# Mutating a nanobody against ADP ribosylation factor 3

The target was ADP ribosylation factor 3: MGNIFGNLLKSLIGKKEMRILMVGLDAAGKTTILYKLKLGEIVTTIPTIGFNVETVEYKNISFTVWDVGGQDKIRPLWRHYFQNTQGLIFVVDSNDRERVNEAREELMRMLAEDELRDAVLLVFANKQPPSHHPPSHHPPSPTPPHPAHPILTPLPTPHRHSPQPPLIPPQDLPNAMNAAEITDKLGLHSLRHRNWYIQATCATSGDGLYEGLDWLANQLKNKK

The starting nanobody, numbered sequentially, was: QVQLVESGGGVVQPGRSLRLSCAASGSISSIYVMGWYRQAPGKQRELVASIYIGTGSTNYADSVKGRFTISRDNSKNTMYLQMNSLKPEDTAVYYCYALMERYSGGSTIGVDSYWGQGTQVTVSS

A model of the two together, with the target as the first chain:
């Protein structure tokens, strides 16, 4: 094992064939995460136009990745990949408030599939860099939404020398949702009989991927 | 530690109103989300309404939009759910909840949830 993620999966190697699905809306960061795992060559398969599947085979474990939210007529093709699936990773873009309800709907449709009823759910609340402009204000320390007040402003934020304090939070607040907000907007606490966990990640830096996969591997190790 | 205490449940006729209250105490400064779930007999619990502490924005289940209003009184650390135009299908145990992020070494390692004991709402003629 040449990398830390392969080492996390060590207890799962040599068992029956296993698939881990990683899904989410387009542009959620799934391919970046798959590259960061460094578990092998990414093979792209296109079963039909508009359905792209990325797969990494690692020993007896298959990581299989696609975008949800496509046309309904593509969904029957997804069932091919539900066999032997014991883990489901659902990736949400923490900056994409406009589509979080769509993400919730797609997640719930996946979880309703009979062949996935026993799959363990890992949610990655993935923080991505802005695609247009940098945020208008960054704190000088690495205190994004992880301190006690991660969404509004870092607690040690230097106050701009404004002539008066803000009376209402400005509408230019960072767009990122923290893990607690994503937990709520996805309705994760309505899930019964589902083993689930949420982890904040930054796919480009790799932050949070180890912790999320460690949880997932431990849950899959304990499945009999 | 967060403690949540609900009140305001009861038996009402269809079309009437109730107001639920949830008083929060303890280490409440790190709460990012508060809201209500409900569970009817034989059903999964479902999200009813949420309020996001930092932004003040709200979220509602489709089944209650336009009828229910969630609000918060910061001075009393109390959250409210105003339930108007009640229907028999609103009959459930209503649970107040609060969410905060768990940190270790400056990184989020999970989300902690805290729940009240539940308060019964029964809508029947």
């Amino acid at each position: 094992m040449g990398n830390i993620f392969g080492n996390l999966l060590k207890s799962l190697i040599g068992k029956k064939e296993m698939r881990i699905l990683m899904v989410g809306l387009d542009a959620a960061g799934k391919t970046t995460i798959l590259y960061k795992l460094k578990l092998g060559e990414i093979v792209t398969t296109i079963p039909t136009i508009g359905f792209n599947v990325e797969t990494v085979e690692y020993k007896n474990i298959s990581f299989t990745v696609w975008d949800v939210g496509g046309q309904d007529k593509i969904r029957p093709l997804w069932r091919h990949y539900f066999q032997n699936t014991q883990g489901l990773i659902f990736v949400v873009d923490s900056n994409d408030r406009e589509r979080v309800n769509e993400a919730r709907e797609e997640l719930m449709r996946m979880l309703a599939e009979d062949e996935l009823r026993d799959a363990v759910l890992l949610v990655f609340a993935n923080k991505q860099p802005p695609s247009h402009h940098p945020p208008s204000h960054h704190p000088p320390s690495p205190t994004p939404p992880h301190p006690a007040h991660p969404i509004l402003t870092p607690l040690p934020t230097p106050h701009r020398h404004s002539p008066q304090p803000p009376l209402i939070p400005p509408q230019d607040l960072p767009n990122a949702m923290n893990a607690a907000e994503i937990t709520d907007k996805l309705g994760l606490h309505s899930l019964r009989h589902r083993n689930w966990y949420i982890q904040a990640t930054c796919a480009t830096s790799g932050d949070g991927l180890y912790e999320g996969l460690d949880w997932l591997a431990n849950q899959l190790k304990n499945k009999k | 530690q967060v403690q949540l205490v609900e009140s305001g449940g009861g038996v009402v006729q269809p079309g009437r109103s109730l107001r639920l209250s949830c008083a929060a105490s303890g280490s409440i400064s790190s709460i990012y989300v508060m809201g209500w779930y409900r569970q009817a007999p034989g059903k999964q619990r479902e999200l009813v309404a949420s309020i996001y502490i930092g932004t003040g924005s709200t979220n509602y289940a489709d089944s209650v939009k336009g009828r229910f209003t969630i609000s918060r009184d910061n001075s009393k650390n109390t959250m409210y759910l105003q339930m108007n135009s009640l229907k028999p299908e609103d009959t459930a145990v209503y649970y107040c909840y609060a969410l905060m992020e768990r940190y270790s070494g400056g990184s989020t390692i999970g989300v902690d949830s805290y729940w009240g004991q539940g308060t019964q709402v029964t809508v029947s003629s």

Every structure and binding outcome here was computed rather than measured.

## Y52H

The binder's Tyr52, in CDR2, lay against the target's helical Glu181, Asp184 and Lys185 and hydrogen-bonded to Asp184. The bottom line on Y52H was far poorer predicted binding, so tyrosine stayed. The complex could not be modelled reliably; the shorter histidine may have failed to reach Asp184 or cover its neighbours.

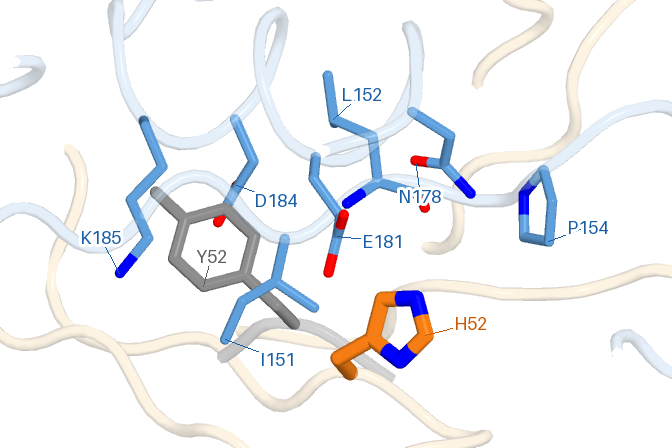
Y52H near Glu181, Asp184 and Lys185, with the old side chain gray, the new one orange and target residues blue. Here and below, any dashes link polar atoms that lie close in one sampled model; the discussion ignores those that don't recur across predictions.

## S107K and I109S

In CDR3, Ser107 had no stable target contact, while Ile109 hydrogen-bonded through its backbone to target Tyr197. With S107K and I109S, predicted binding moved upward, and this variant became the parent sequence.

In a shifted pose, Lys107 formed a salt bridge with target Asp207. Ser109 kept the backbone bond and added hydrogen bonds to target Tyr197 and Gln199. Either polar addition could have helped, but their effects were not separated.

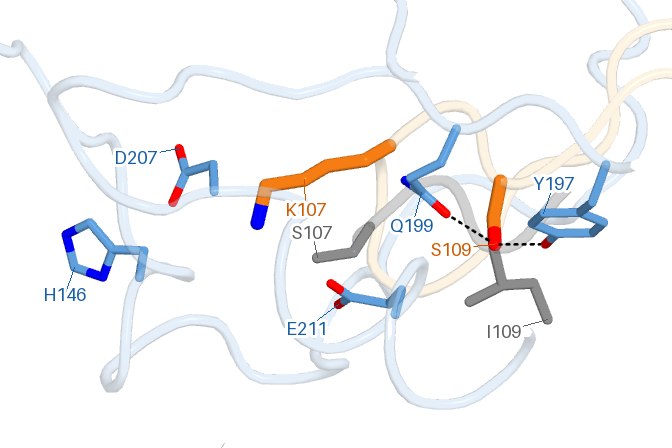
S107K and I109S with target Tyr197, Gln199 and Asp207.

## G106A

Gly106, in CDR3, made no lasting contact with the target. The G106A variant was predicted to bind worse and was dropped. Ala106 found no partner either, but the pose moved, and despite gains elsewhere, binder Tyr97 and Leu99 lost contact with target His189. Glycine may have allowed a loop shape that alanine disfavored.

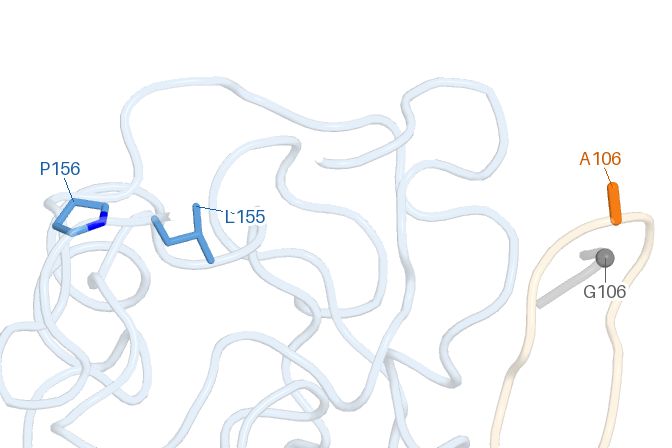
G106A with target Leu155 and Pro156.

## Y32D

Tyr32, in CDR1, only grazed target Ala180. The binder bearing Y32D outperformed the parent sequence in the prediction and replaced it. Asp32 rested against Ala180 and hydrogen-bonded to target Asn178, suggesting that a short hydrogen-bond acceptor suited this spot. The pose also shifted, with framework Gln44 and Arg45 gaining contacts and binder Tyr97 and Glu101 losing some, so the benefit may not have been purely local.

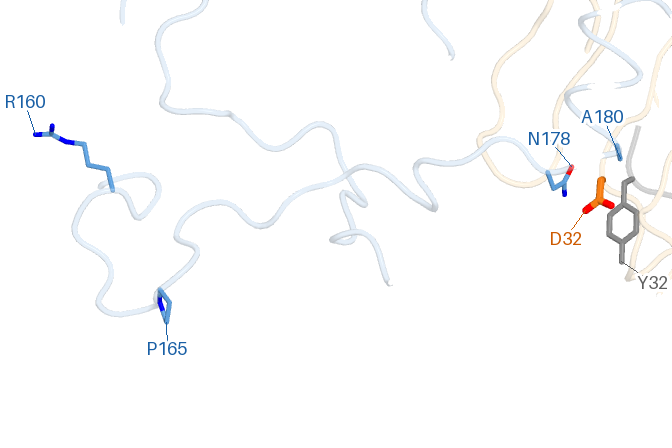
Y32D with target Asn178 and Ala180.

## Y97R

Tyr97, in CDR3, leaned on target Asp184 and hydrogen-bonded to it. Following Y97R, the binder was expected to bind far more weakly, and the mutation was discarded. Arg97 nevertheless formed a salt bridge with Asp184 and touched target His189. Shielding a charge from water is costly, and the ion pair may not have repaid that cost or the loss of the ring.

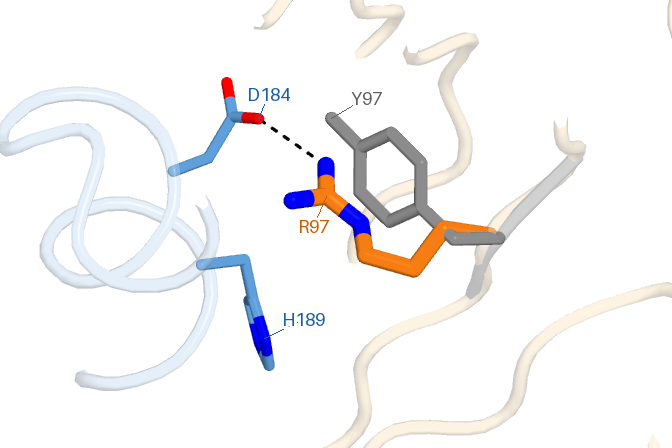
Y97R with target Asp184 and His189, the old binder laid onto the new pose.

## T55S and E101L

Thr55, in CDR2, brushed target Arg97. Glu101, in CDR3, touched target Asn178 and hydrogen-bonded to the backbone of Ala179. The verdict on T55S with E101L was essentially unaffected predicted binding, and neither was kept. Ser55 had no stable contact, while Leu101 lay against Asn178 and Ala179, perhaps offsetting the lost hydrogen bond with nonpolar contact.

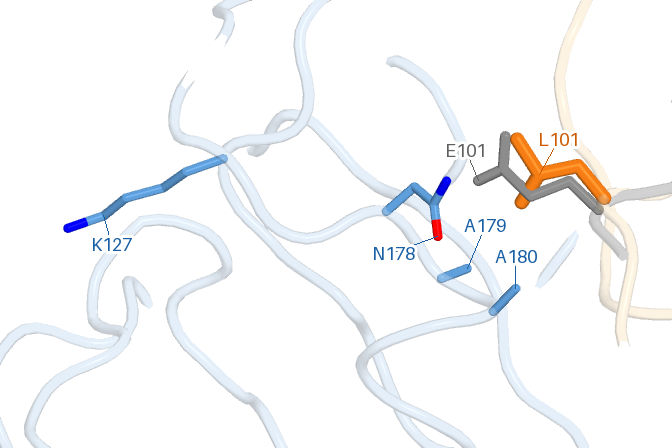
E101L with target Asn178 and Ala179.

## Y52R and T108R

Binder Tyr52 covered the target helix around Asp184. Thr108, in CDR3, touched target Ala200 and hydrogen-bonded through its backbone to Gln199. With Y52R and T108R, predicted binding moved sharply downward, and both were dropped. No dependable pose emerged. Losing the tyrosine was a plausible cause, given Y52H, but Arg108 could also have contributed.

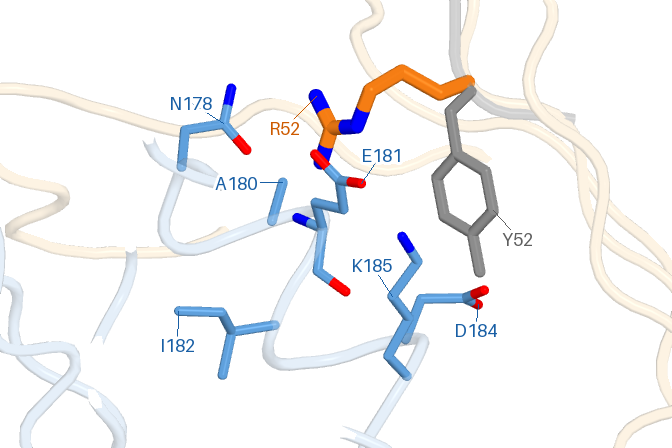
Y52R laid onto the earlier design's pose, near target Glu181, Asp184 and Lys185.

## K107Y

In this parent sequence, CDR3's Lys107 made only marginal contact with target Asp207. The K107Y variant was predicted to bind about equally well, so lysine stayed. Tyr107 had no persistent contact, which suggested that the lysine had been contributing little in this pose.

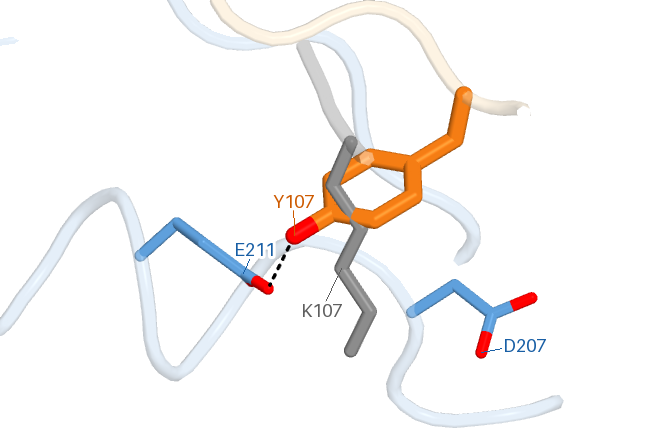
K107Y with target Asp207 and Glu211.

## S50E

Ser50, in CDR2, hydrogen-bonded to target Asp184. The binder bearing S50E fell far below the parent sequence in predicted binding and was set aside. It could not be placed on the target with confidence. Replacing a small hydroxyl donor with a longer, negative side chain probably both crowded and repelled Asp184.

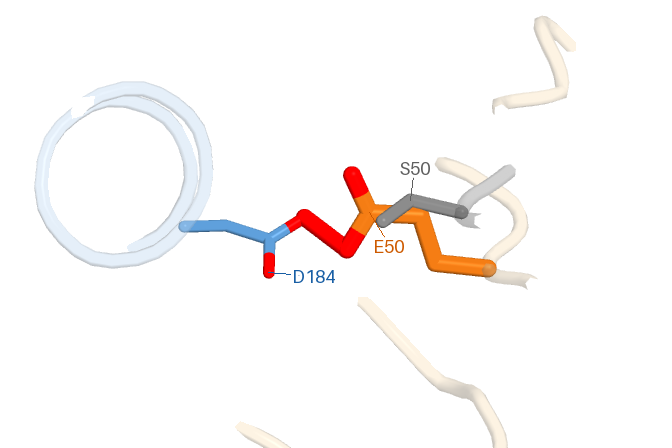
S50E with target Asp184.

## S104R

Ser104, in CDR3, had no regular partner on the target. Following S104R, the binder was expected to bind about as strongly as before, and serine was retained. Arg104 also stayed out of steady contact, so its charge presumably had nothing to pair with.

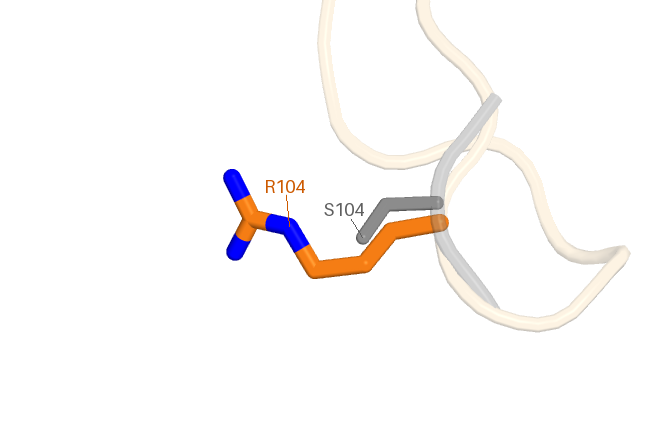
S104R, with no target residue close enough to be drawn.

## G110Q

Gly110, in CDR3, lightly touched Tyr197 and Ile198 on a target strand. The bottom line on G110Q was no clear change in predicted binding, and it was not adopted. Gln110 merely brushed Tyr197, while binder Thr108 lost its contact with target Ala200 and Ser109 its backbone bond to Tyr197. This stretch seemed to tolerate some rearrangement.

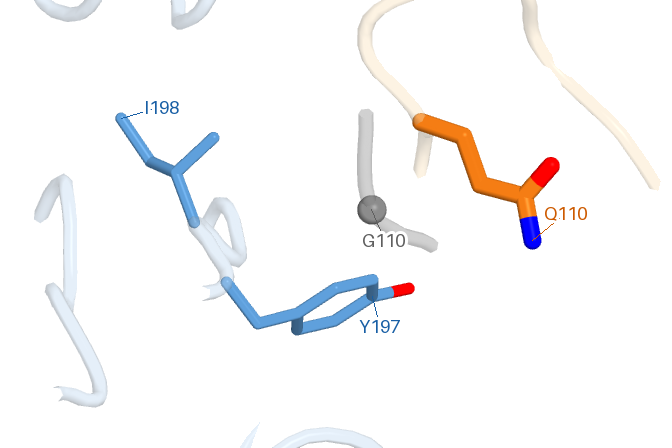
G110Q with target Tyr197 and Ile198.

## S50Y and S109H

CDR2's Ser50 hydrogen-bonded to target Asp184, and the backbone of CDR3's Ser109 to target Tyr197. With S50Y and S109H, the predicted direction of binding was steeply downward, so both serines stayed. There was no trustworthy pose to inspect. A bulky ring may not have fitted beside Asp184, in line with S50E, although the histidine's share remained unknown.

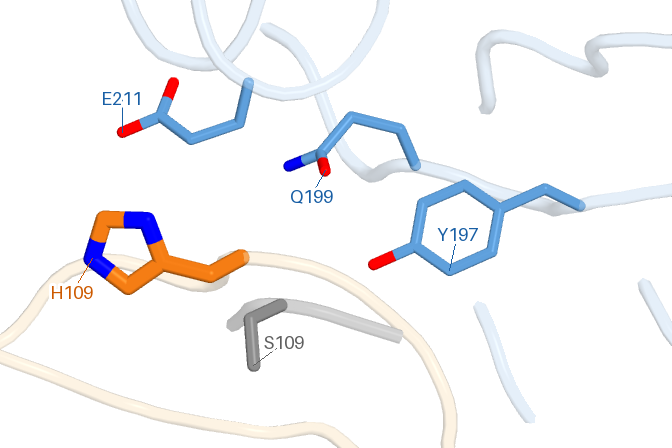
S109H with target Tyr197, Gln199 and Glu211.

## T108P

Thr108, in CDR3, sat against target Ala200 and made a backbone hydrogen bond to Gln199. The T108P variant was predicted to bind better and became the parent sequence.

Pro108 lacked that bond and only skimmed target Lys127, Gln199 and Ala200. Its neighbour Ser109, however, exchanged its backbone bond to target Tyr197 for one with the backbone of Ala200. Proline restricts the main chain, so it may have helped by holding the loop in a shape suited to this pairing.

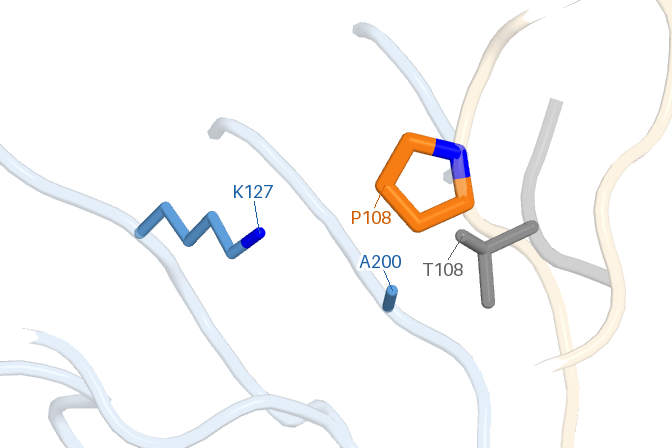
T108P with target Lys127 and Ala200.

## V33R

Val33, in CDR1, nestled against Ala180 and Asp184 on the target helix. The binder bearing V33R greatly underperformed the parent sequence in the prediction and was rejected. Arg33 touched target Glu181 and formed a salt bridge with Asp184, but binder Tyr52 lost its contacts with both, including its hydrogen bond. The long arginine apparently displaced interactions worth more than its own.

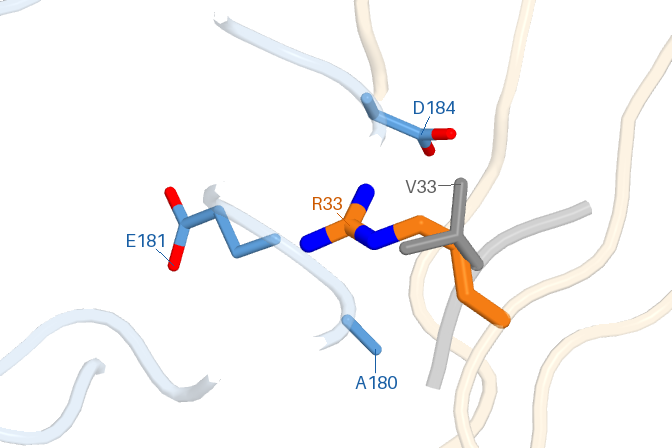
V33R with target Ala180, Glu181 and Asp184.

## V33K

V33K put lysine in place of the same valine beside target Ala180 and Asp184. Following this mutation, the binder was expected to bind far more weakly, and valine stayed. No reliable pose was found. Together with V33R, this suggested that the site suited a compact nonpolar side chain, despite the acidic residues nearby.

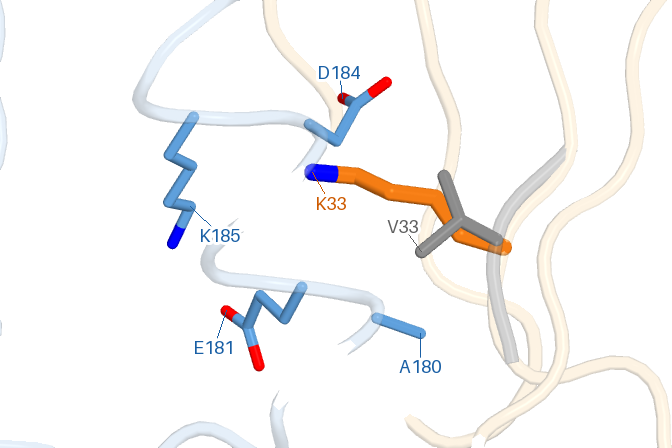
V33K laid onto the earlier design's pose, near target Ala180, Glu181 and Asp184.

## Y52R and S113K

CDR2's Tyr52 contacted target Glu181, Asp184 and Lys185, while CDR3's Ser113 just reached target His189. The verdict on Y52R with S113K was much poorer predicted binding, and neither was carried forward. The pose was too uncertain to interpret. Every variant lacking Tyr52 had fared badly, pointing to its loss, though S113K was never tested alone.

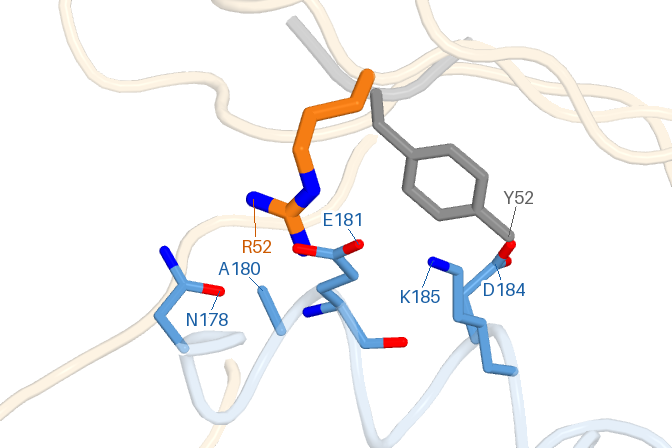
Y52R laid onto the earlier design's pose, beside target Glu181, Asp184 and Lys185.

## T55I

Thr55, in CDR2, made glancing contact with target Arg97. With T55I, predicted binding moved in neither direction, and the parent sequence stood. Ile55 touched target Arg97 and Glu181 only lightly, probably burying too little surface to matter.

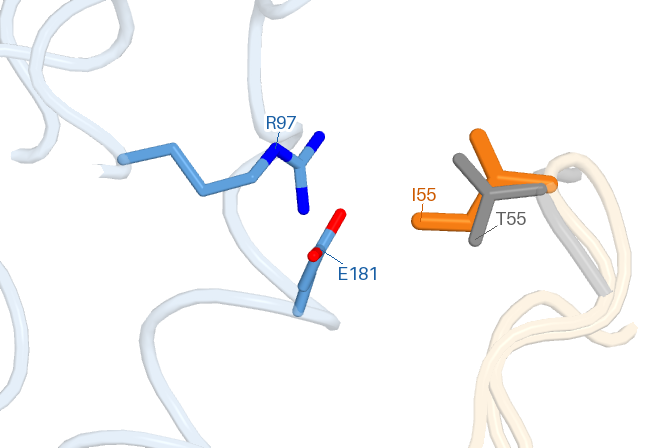
T55I with target Arg97 and Glu181, the old binder laid onto the new pose.

## Y32D, S107K, T108P and I109S together

The best design carried these four mutations. Its interface was modelled with confidence, and its predicted binding was far better than that of the starting nanobody.

Its sequence was: QVQLVESGGGVVQPGRSLRLSCAASGSISSIDVMGWYRQAPGKQRELVASIYIGTGSTNYADSVKGRFTISRDNSKNTMYLQMNSLKPEDTAVYYCYALMERYSGGKPSGVDSYWGQGTQVTVSS

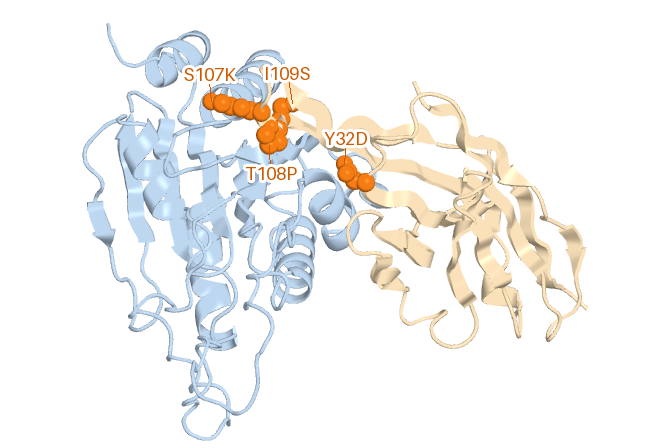
The final complex, with the target pale blue, the binder pale orange and side chains that differ from the start as orange spheres.

## What this target wants from a binder

The predictions favored a close fit around target Asp184, built from uncharged binder side chains: a small hydroxyl at Ser50, hydrogen-bonding aromatic rings at Tyr52 and Tyr97, and a compact nonpolar Val33. Binder Leu99 and Val111 added nonpolar contact along the same helix, and framework residues met target His189, Ser190 and Arg192, although these binder positions were never mutated.

Predicted gains came from around that core. They favored a short acceptor at binder position 32, facing target Asn178, and a CDR3 with Pro108 and Ser109 along the target strand from Tyr197 to Ala200. Binder Lys107 paired with target Asp207 in the final model, but it arrived together with Ser109 and was replaceable in an earlier parent sequence. The mutations tried at binder positions 55, 101, 104 and 110 made little difference.

The predictions argued against replacing binder Tyr52 or Gly106, putting bulk or negative charge at position 50, and placing long positive side chains at positions 33 or 97. Even when they formed a salt bridge with target Asp184, such side chains came with much weaker predicted binding.